Changing a nanobody against a Clostridium DnaJ domain-containing protein

The target is a DnaJ domain-containing protein from Clostridium.

Target sequence: MDNLYDILQIDDKTRDIEIKKAYIKMLRKYPPEKCSEEFKKIREAYEILIDPVLKAEYNAFINHKDNINEYRKKVTMH

Starting nanobody, numbered sequentially along the chain: DVQLVESGGGLVQPGGSLRLSCAASESLSSFYRLAWYRQGPGEQRELVAVISSDGSTNYADSVKGRFTISRDNAKNMVYLLMSNLRPEDTAVYYCNRLGRGPWGQGTQVTVSS

Folding the sequences together gives this model.
Amino acid sequence: MDNLYDILQIDDKTRDIEIKKAYIKMLRKYPPEKCSEEFKKIREAYEILIDPVLKAEYNAFINHKDNINEYRKKVTMH
Amino acid sequence: DVQLVESGGGLVQPGGSLRLSCAASESLSSFYRLAWYRQGPGEQRELVAVISSDGSTNYADSVKGRFTISRDNAKNMVYLLMSNLRPEDTAVYYCNRLGRGPWGQGTQVTVSS
């Protein structure tokens, strides 16, 4: 599953104002009228990450140990 | 705005199965991902299953191996097959896109002996 933070090219510490800026930047790179499939992904990521309740539900969903542990395993194995 | 109507809930004994259905008022292809959420008594809403446009699925650890999300784009339907149900699965279940509402009324699932 595509990570919503990766879609917007941000991290989970990014504040709301910076999330909005990231959204606008991605729309410039993938204009909706030319890039409809990318736009659907970018819109989904923004709508979830900018809403505190939806964001918390998403974060709980991805914070199951598999995603976090796999990232940490890659870093520590180097 | 898309309208979502959940159905298929009911009272079931532990270990039982149910299939929930979700009818959408517009084409499901308009959305990248579709999801099932649930909210149990006194609990915060939880995202439990996601299906992407390419058919790939993801599940919360609490339901992995027991729940299966699927979609039928021709019928504009999303499904949640729930197996080996437990009392802690008791909740109102909501279908939605992975994004902002609107929310349907949900369908009540009660797992009790």

All structures and binding outcomes here come from computation, and none has been measured.

The first design changes Gly99Val in the nanobody's CDR3, and it scores far below the starting baseline. Gly99 only grazes the target's Glu47, Ile48 and Leu54, and with valine there is no reliable model of the complex. A branched side chain may be hard to accommodate in this setting, but there are no new contacts to check that against.

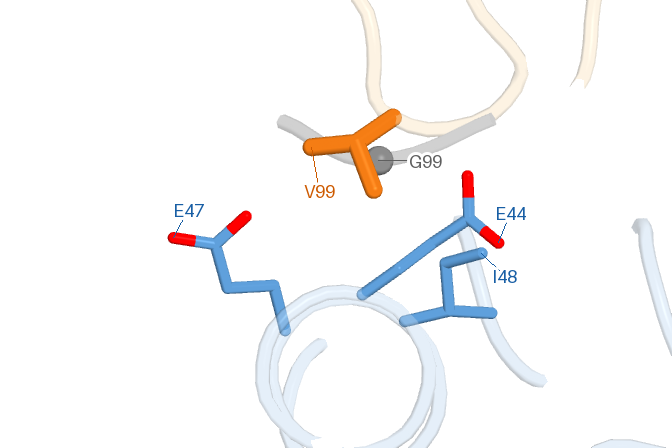
Gly99Val near target Glu44, Glu47 and Ile48, with the old side chain gray, the new one orange and target residues blue. The close-ups each come from a single predicted structure, whose polar contacts are dashed; a bond that most other predictions lack is treated as absent in the text.

Arg33Tyr/Ser56Gly, in CDR1 and CDR2, is expected to be a stronger binder and becomes the baseline. Arg33 forms a salt bridge with target Glu44 and a hydrogen bond to the backbone of target Asp2. Tyrosine gives these up, but keeps the backbone hydrogen bond to Glu44 and lies against the target's Met1, Leu4 and Ile7, a nonpolar patch that plausibly suits a ring. Gly56 just brushes Met1, and the binder's Arg100 gains contact with target Ile48. This pair alone cannot show which change matters.

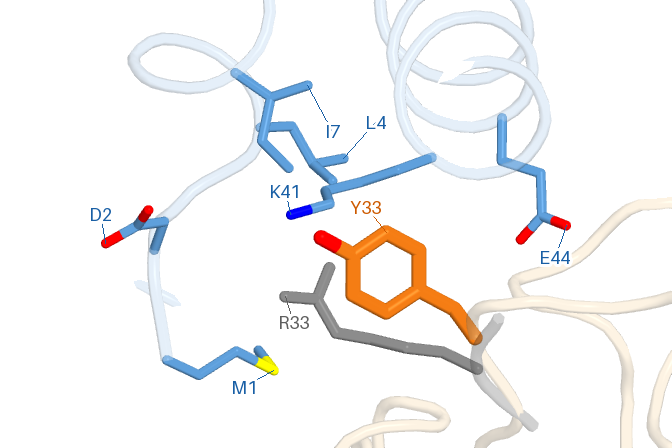
Arg33Tyr with target Met1, Asp2, Leu4, Ile7 and Glu44.

Tyr33Arg, with Gly56 left in place, scores below the new baseline. The salt bridge to target Glu44 returns, but the contacts with Leu4 and Ile7 go, as do the backbone hydrogen bonds from binder Ser29 to target Lys40 and from binder Tyr32 to Glu44. This isolates a benefit of Tyr33, which seems to cover the nonpolar patch while helping to seat the rest of CDR1.

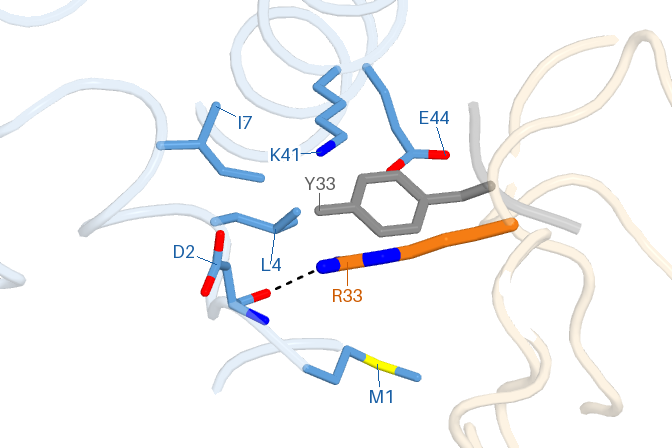
Tyr33Arg among target Met1, Asp2, Leu4, Ile7 and Glu44.

With Tyr32Asp in CDR1, the nanobody is expected to be a much weaker binder. Tyr32 rests against the target's helical Lys40 and Lys41, and its backbone hydrogen-bonds to Glu44. Aspartate keeps only the Lys41 contact and puts a negative charge near Glu44, while binder Ser29 and Tyr33 lose their backbone hydrogen bonds. Lost packing and charge repulsion probably both contribute.

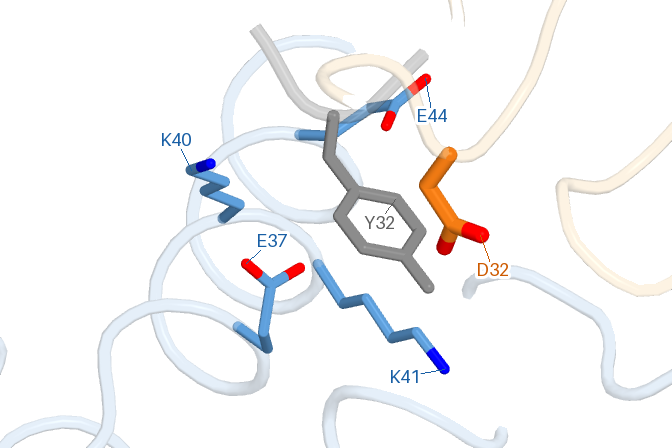
Tyr32Asp beside target Glu37, Lys40, Lys41 and Glu44.

Tyr32Asn also scores below the baseline, though less severely. Asparagine likewise touches only target Lys41, losing the Lys40 contact and the hydrogen bond to Glu44. Since it is neutral, repulsion cannot be the whole explanation for aspartate. The large ring, which can lie along the hydrocarbon stems of the lysines, appears to matter in itself.

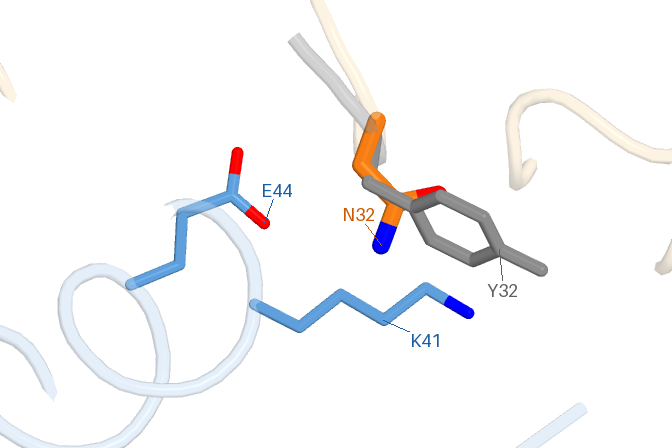
Tyr32Asn with target Lys41 and Glu44, the old binder laid onto the new pose.

Thr57Val in CDR2 scores about level with the baseline and is not kept. These similarly shaped residues both make only glancing contact with target Met1, so the threonine hydroxyl seems to do little for the interface.

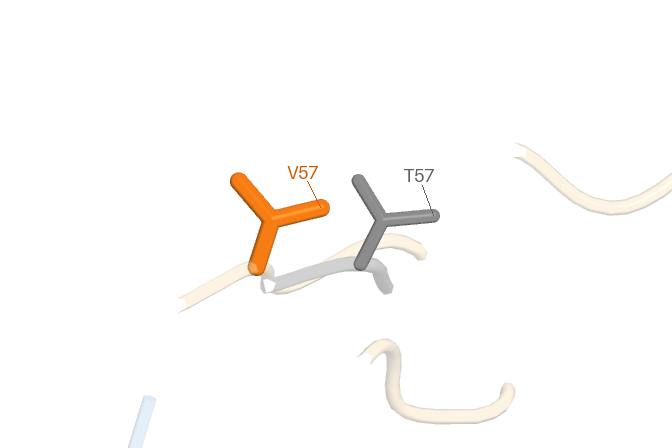
Thr57Val, with no target residue close enough to be drawn.

Gly99Val, now made alongside Tyr33 and Gly56, scores above the baseline and is carried forward. Where glycine only skims target Leu54, valine settles against Glu44, Glu47 and Ile48, adding nonpolar surface along that helix. Binder Arg97 gains a salt bridge to Glu44 and Arg100 reaches Leu54. Some contacts go, including binder Tyr33 with target Ile7 and the salt bridge from binder Arg45 to target Glu57. The same change scores far lower in the starting nanobody, so its value depends on its neighbors, perhaps because Tyr33 seats the loops differently.

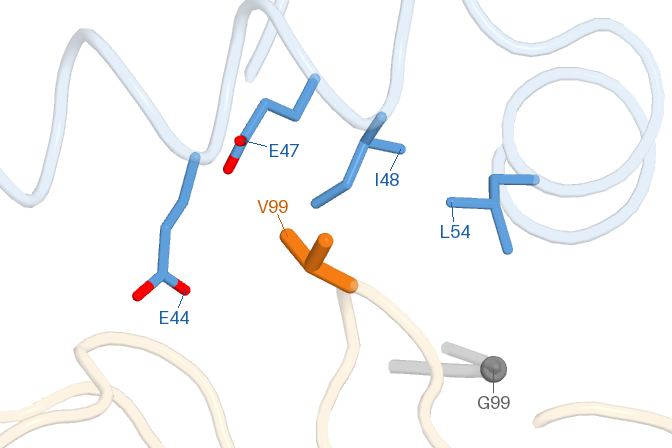
Gly99Val with target Glu44, Glu47, Ile48 and Leu54, the old binder laid onto the new pose.

Asn58Trp in CDR2 is expected to give a weaker binder. Tryptophan keeps asparagine's contacts with target Met1 and Phe61 and adds Ile62, while binder Ser52 slips off Met1. The bulky ring may crowd this corner, but the contacts do not clearly explain the drop.

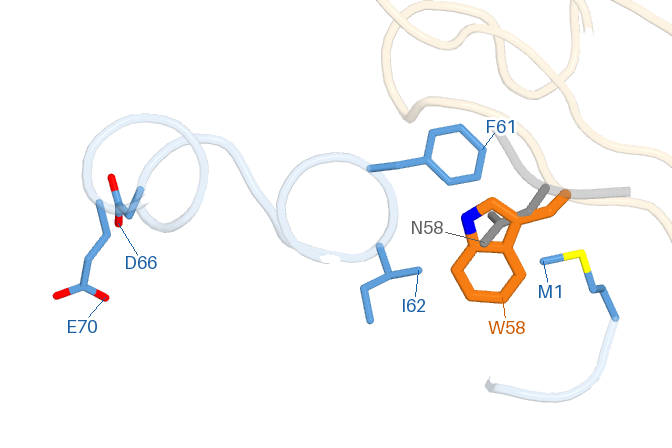
Asn58Trp near target Met1, Phe61 and Ile62.

The pair Ser52Gly/Val99Leu scores below the baseline. Gly52 in CDR2 retains little of serine's contact with target Met1. Leu99 meets the same Glu44, Glu47 and Ile48 as valine, yet binder Tyr33 shifts from Glu44 to target Lys41, and Arg97 loses its salt bridge. The longer leucine may displace its neighbors, though either change could be responsible.

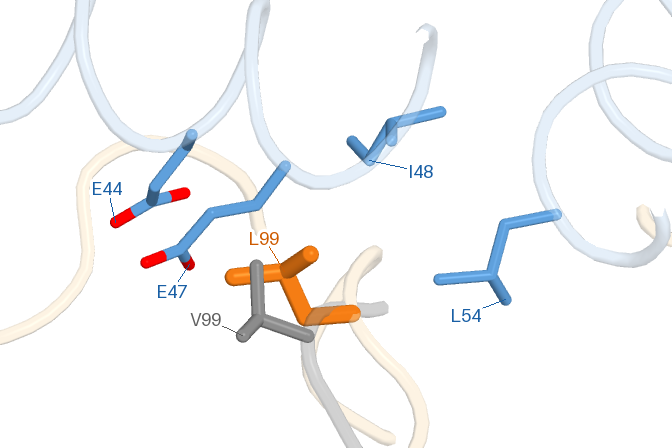
Val99Leu against target Glu44, Glu47, Ile48 and Leu54.

Arg100His in CDR3 leaves predicted binding about the same, so arginine stays. Both side chains lie against target Leu54, and histidine replaces the salt bridge to target Glu57 with a hydrogen bond. A polar partner for Glu57 seems sufficient, without a full positive charge. Binder Ser52 loses its Met1 contact here too, so that loss need not be costly.

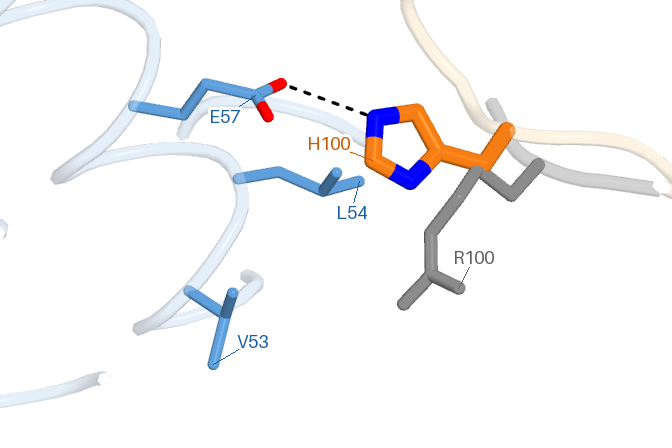
Arg100His beside target Val53, Leu54 and Glu57.

The Tyr32His design is expected to be a weaker binder than the baseline. Histidine preserves the backbone hydrogen bond to target Glu44 and the Lys41 contact, but no longer nestles against Lys40 or Glu44. All three replacements at this position lose Lys40, which suggests that tyrosine's reach matters and a smaller ring falls short.

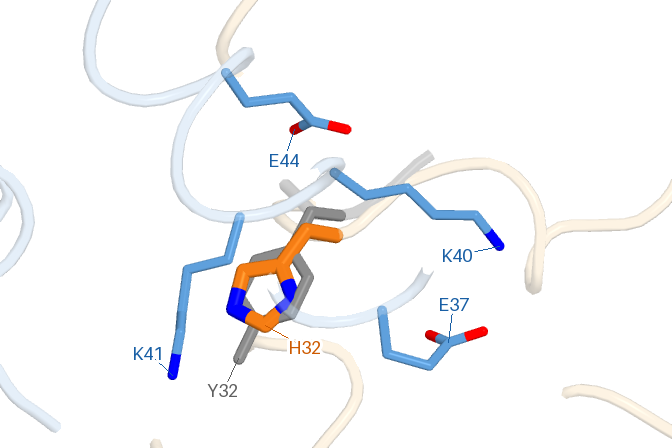
Tyr32His with target Glu37, Lys40, Lys41 and Glu44.

Asn58Gly/Arg100His scores roughly even with the baseline and is not adopted. His100 again touches target Leu54 and hydrogen-bonds to Glu57. Gly58 largely gives up asparagine's contacts with target Met1 and Phe61, while binder Thr57 gains a backbone-to-backbone hydrogen bond with Met1. As histidine alone makes little difference, the Asn58 side chain looks dispensable, possibly because the new bond compensates.

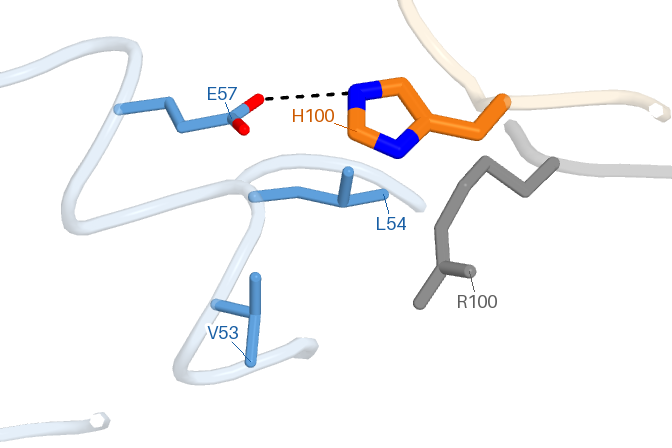
Arg100His near target Val53, Leu54 and Glu57.

For Tyr33Lys/Leu98Ser, in CDR1 and CDR3, the expectation is a far weaker binder. The nanobody adopts a different pose. Lys33 leaves tyrosine's site at target Met1, Leu4 and Glu44 to form a salt bridge with Glu57 and touch Phe61 and Tyr71. Ser98 loses leucine's hold on target Ile48 and only grazes Leu54 and Glu57. Removing two hydrophobic anchors probably unseats the binder, though their shares cannot be separated.

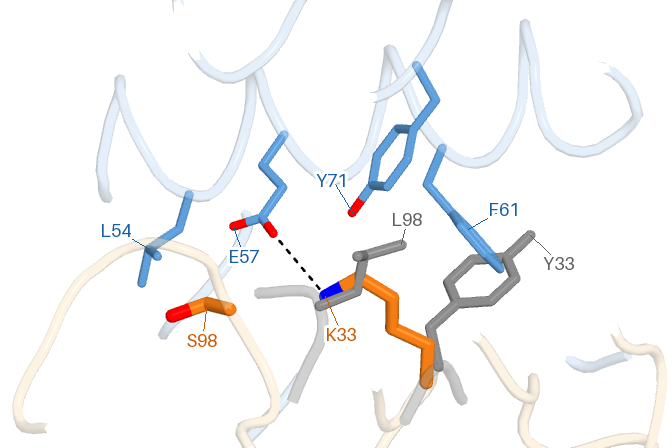
Tyr33Lys/Leu98Ser with target Leu54, Glu57, Phe61 and Tyr71, the old binder laid onto the new pose.

Tyr33Asp/Ser53Ala scores far below the baseline, and no dependable pose emerges. Ser53 in CDR2 has only a marginal contact with target Glu37, whereas Tyr33 engages Met1, Leu4 and Glu44. Replacing that ring with a short acid is the likelier cause, although this design does not isolate it.

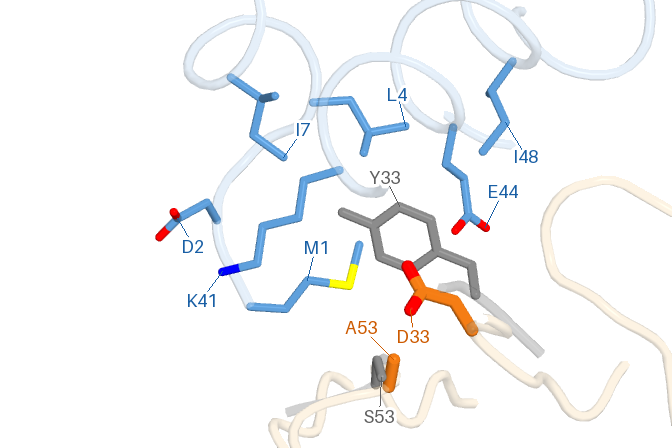
Tyr33Asp/Ser53Ala with target Met1, Leu4, Ile7, Lys41 and Glu44.

Phe31Ile in CDR1 makes essentially no difference to expected binding, and the baseline stands. Both residues just skim target Glu44. Unlike its neighbors at 32 and 33, this aromatic ring appears to contribute little to the interface.

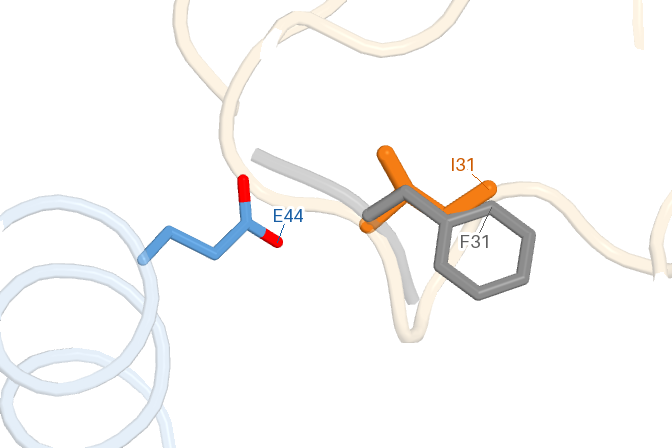
Phe31Ile next to target Glu44.

Thr57Ile comes out below the baseline. Isoleucine, like threonine, hardly reaches target Met1, and binder Ser52 loses its contact with that residue. Valine is tolerated here on an earlier baseline, so the extra size could matter, but the contacts offer no firm explanation.

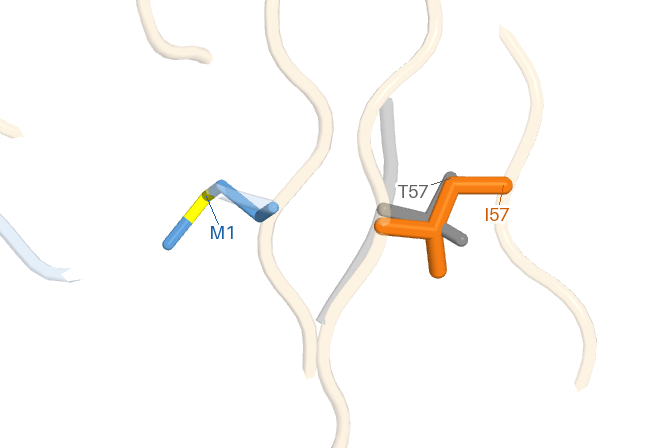
Thr57Ile next to target Met1.

Tyr33Ala/Val99Leu is expected to be a much weaker binder, with no trustworthy model of the complex. Alanine is too short to cover target Met1 and Leu4 as tyrosine does, and valine's fit against Glu44, Glu47 and Ile48 is altered at the same time. Leu99 still permits a pose when paired with Gly52, which points toward the missing ring without proving it.

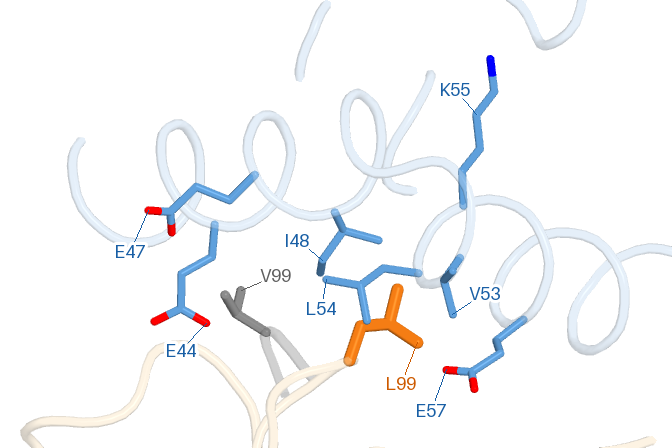
Val99Leu with target Glu44, Glu47, Ile48 and Leu54, the variant laid onto the earlier design's pose.

Ser30Gly/Tyr33Asp, both in CDR1, scores far below the baseline. Gly30 loses serine's faint contacts with target Lys40 and Glu44. Asp33 keeps the backbone hydrogen bond to Glu44, but abandons Met1 and Leu4 and brings like charges together, and binder Arg97 loses its salt bridge. Both designs containing Asp33 score very poorly, consistent with an acid being unsuited to a site that is partly nonpolar and partly acidic.

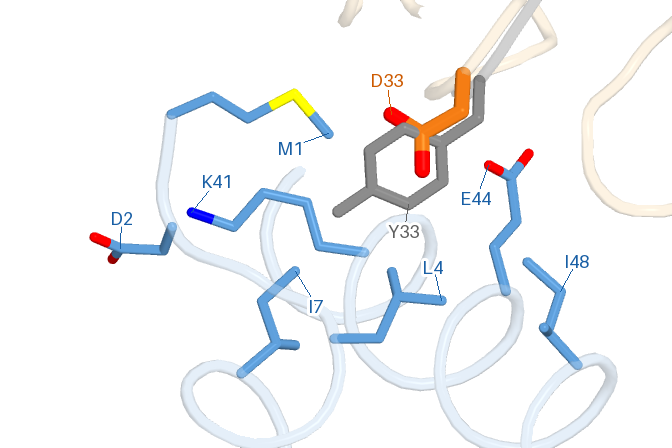
Tyr33Asp among target Met1, Asp2, Leu4, Ile7 and Glu44.

Ser52Trp/Asn58Arg in CDR2 is expected to be a weaker binder. Trp52 leaves target Met1 and only brushes Asp2, while Arg58 keeps Phe61 but trades Met1 for Ile62. Binder Tyr33 and Val50 also lose Met1, and Arg97 loses its salt bridge to target Glu44. Together, the two large side chains seem to push the nanobody off the target's N-terminus.

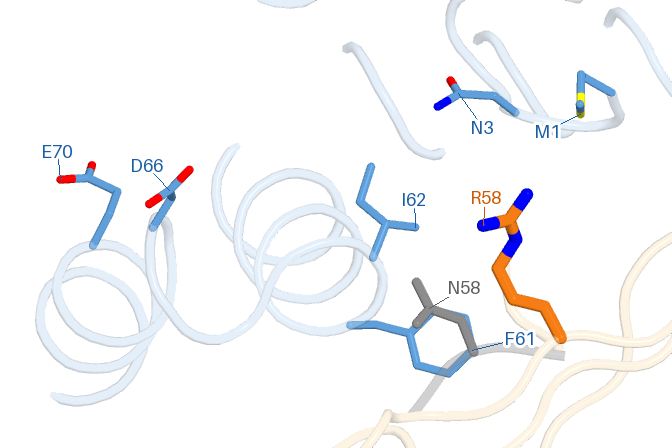
Asn58Arg near target Met1, Phe61 and Ile62.

The best design overall is Arg33Tyr/Ser56Gly/Gly99Val, which is expected to be a much stronger binder than the starting nanobody and has a confidently modelled interface.

Its sequence: DVQLVESGGGLVQPGGSLRLSCAASESLSSFYYLAWYRQGPGEQRELVAVISSDGGTNYADSVKGRFTISRDNAKNMVYLLMSNLRPEDTAVYYCNRLVRGPWGQGTQVTVSS

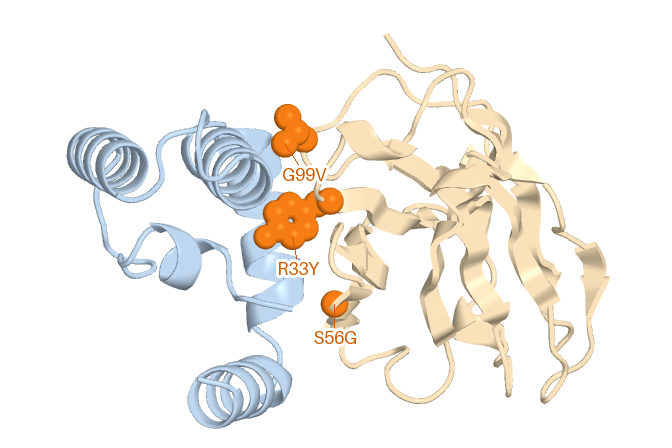
The whole final complex, with the target pale blue, the binder pale orange and side chains that differ from the start as orange spheres.

For this target, the predictions favor tyrosine at binder positions 32 and 33. The first lies along target Lys40 and Lys41, the second covers Met1 and Leu4, and both backbones hydrogen-bond to Glu44. In CDR3 they favor a compact hydrophobic valine at 99, though only once Tyr33 and Gly56 are present, flanked by Leu98 against target Ile48 and Arg97 paired with Glu44. Position 100 accepts arginine or histidine, each touching target Leu54 and bonding to Glu57. Binder Leu47, Val50 and Ala60 surround target Phe61 in the model, although no design tests them.

The predictions disfavor acids near target Glu44, smaller residues at binder position 32, and trading the ring at 33 for a salt bridge. They also discourage added bulk in CDR2 near target Met1 and Phe61, where designs with larger side chains score lower even when they reach new residues.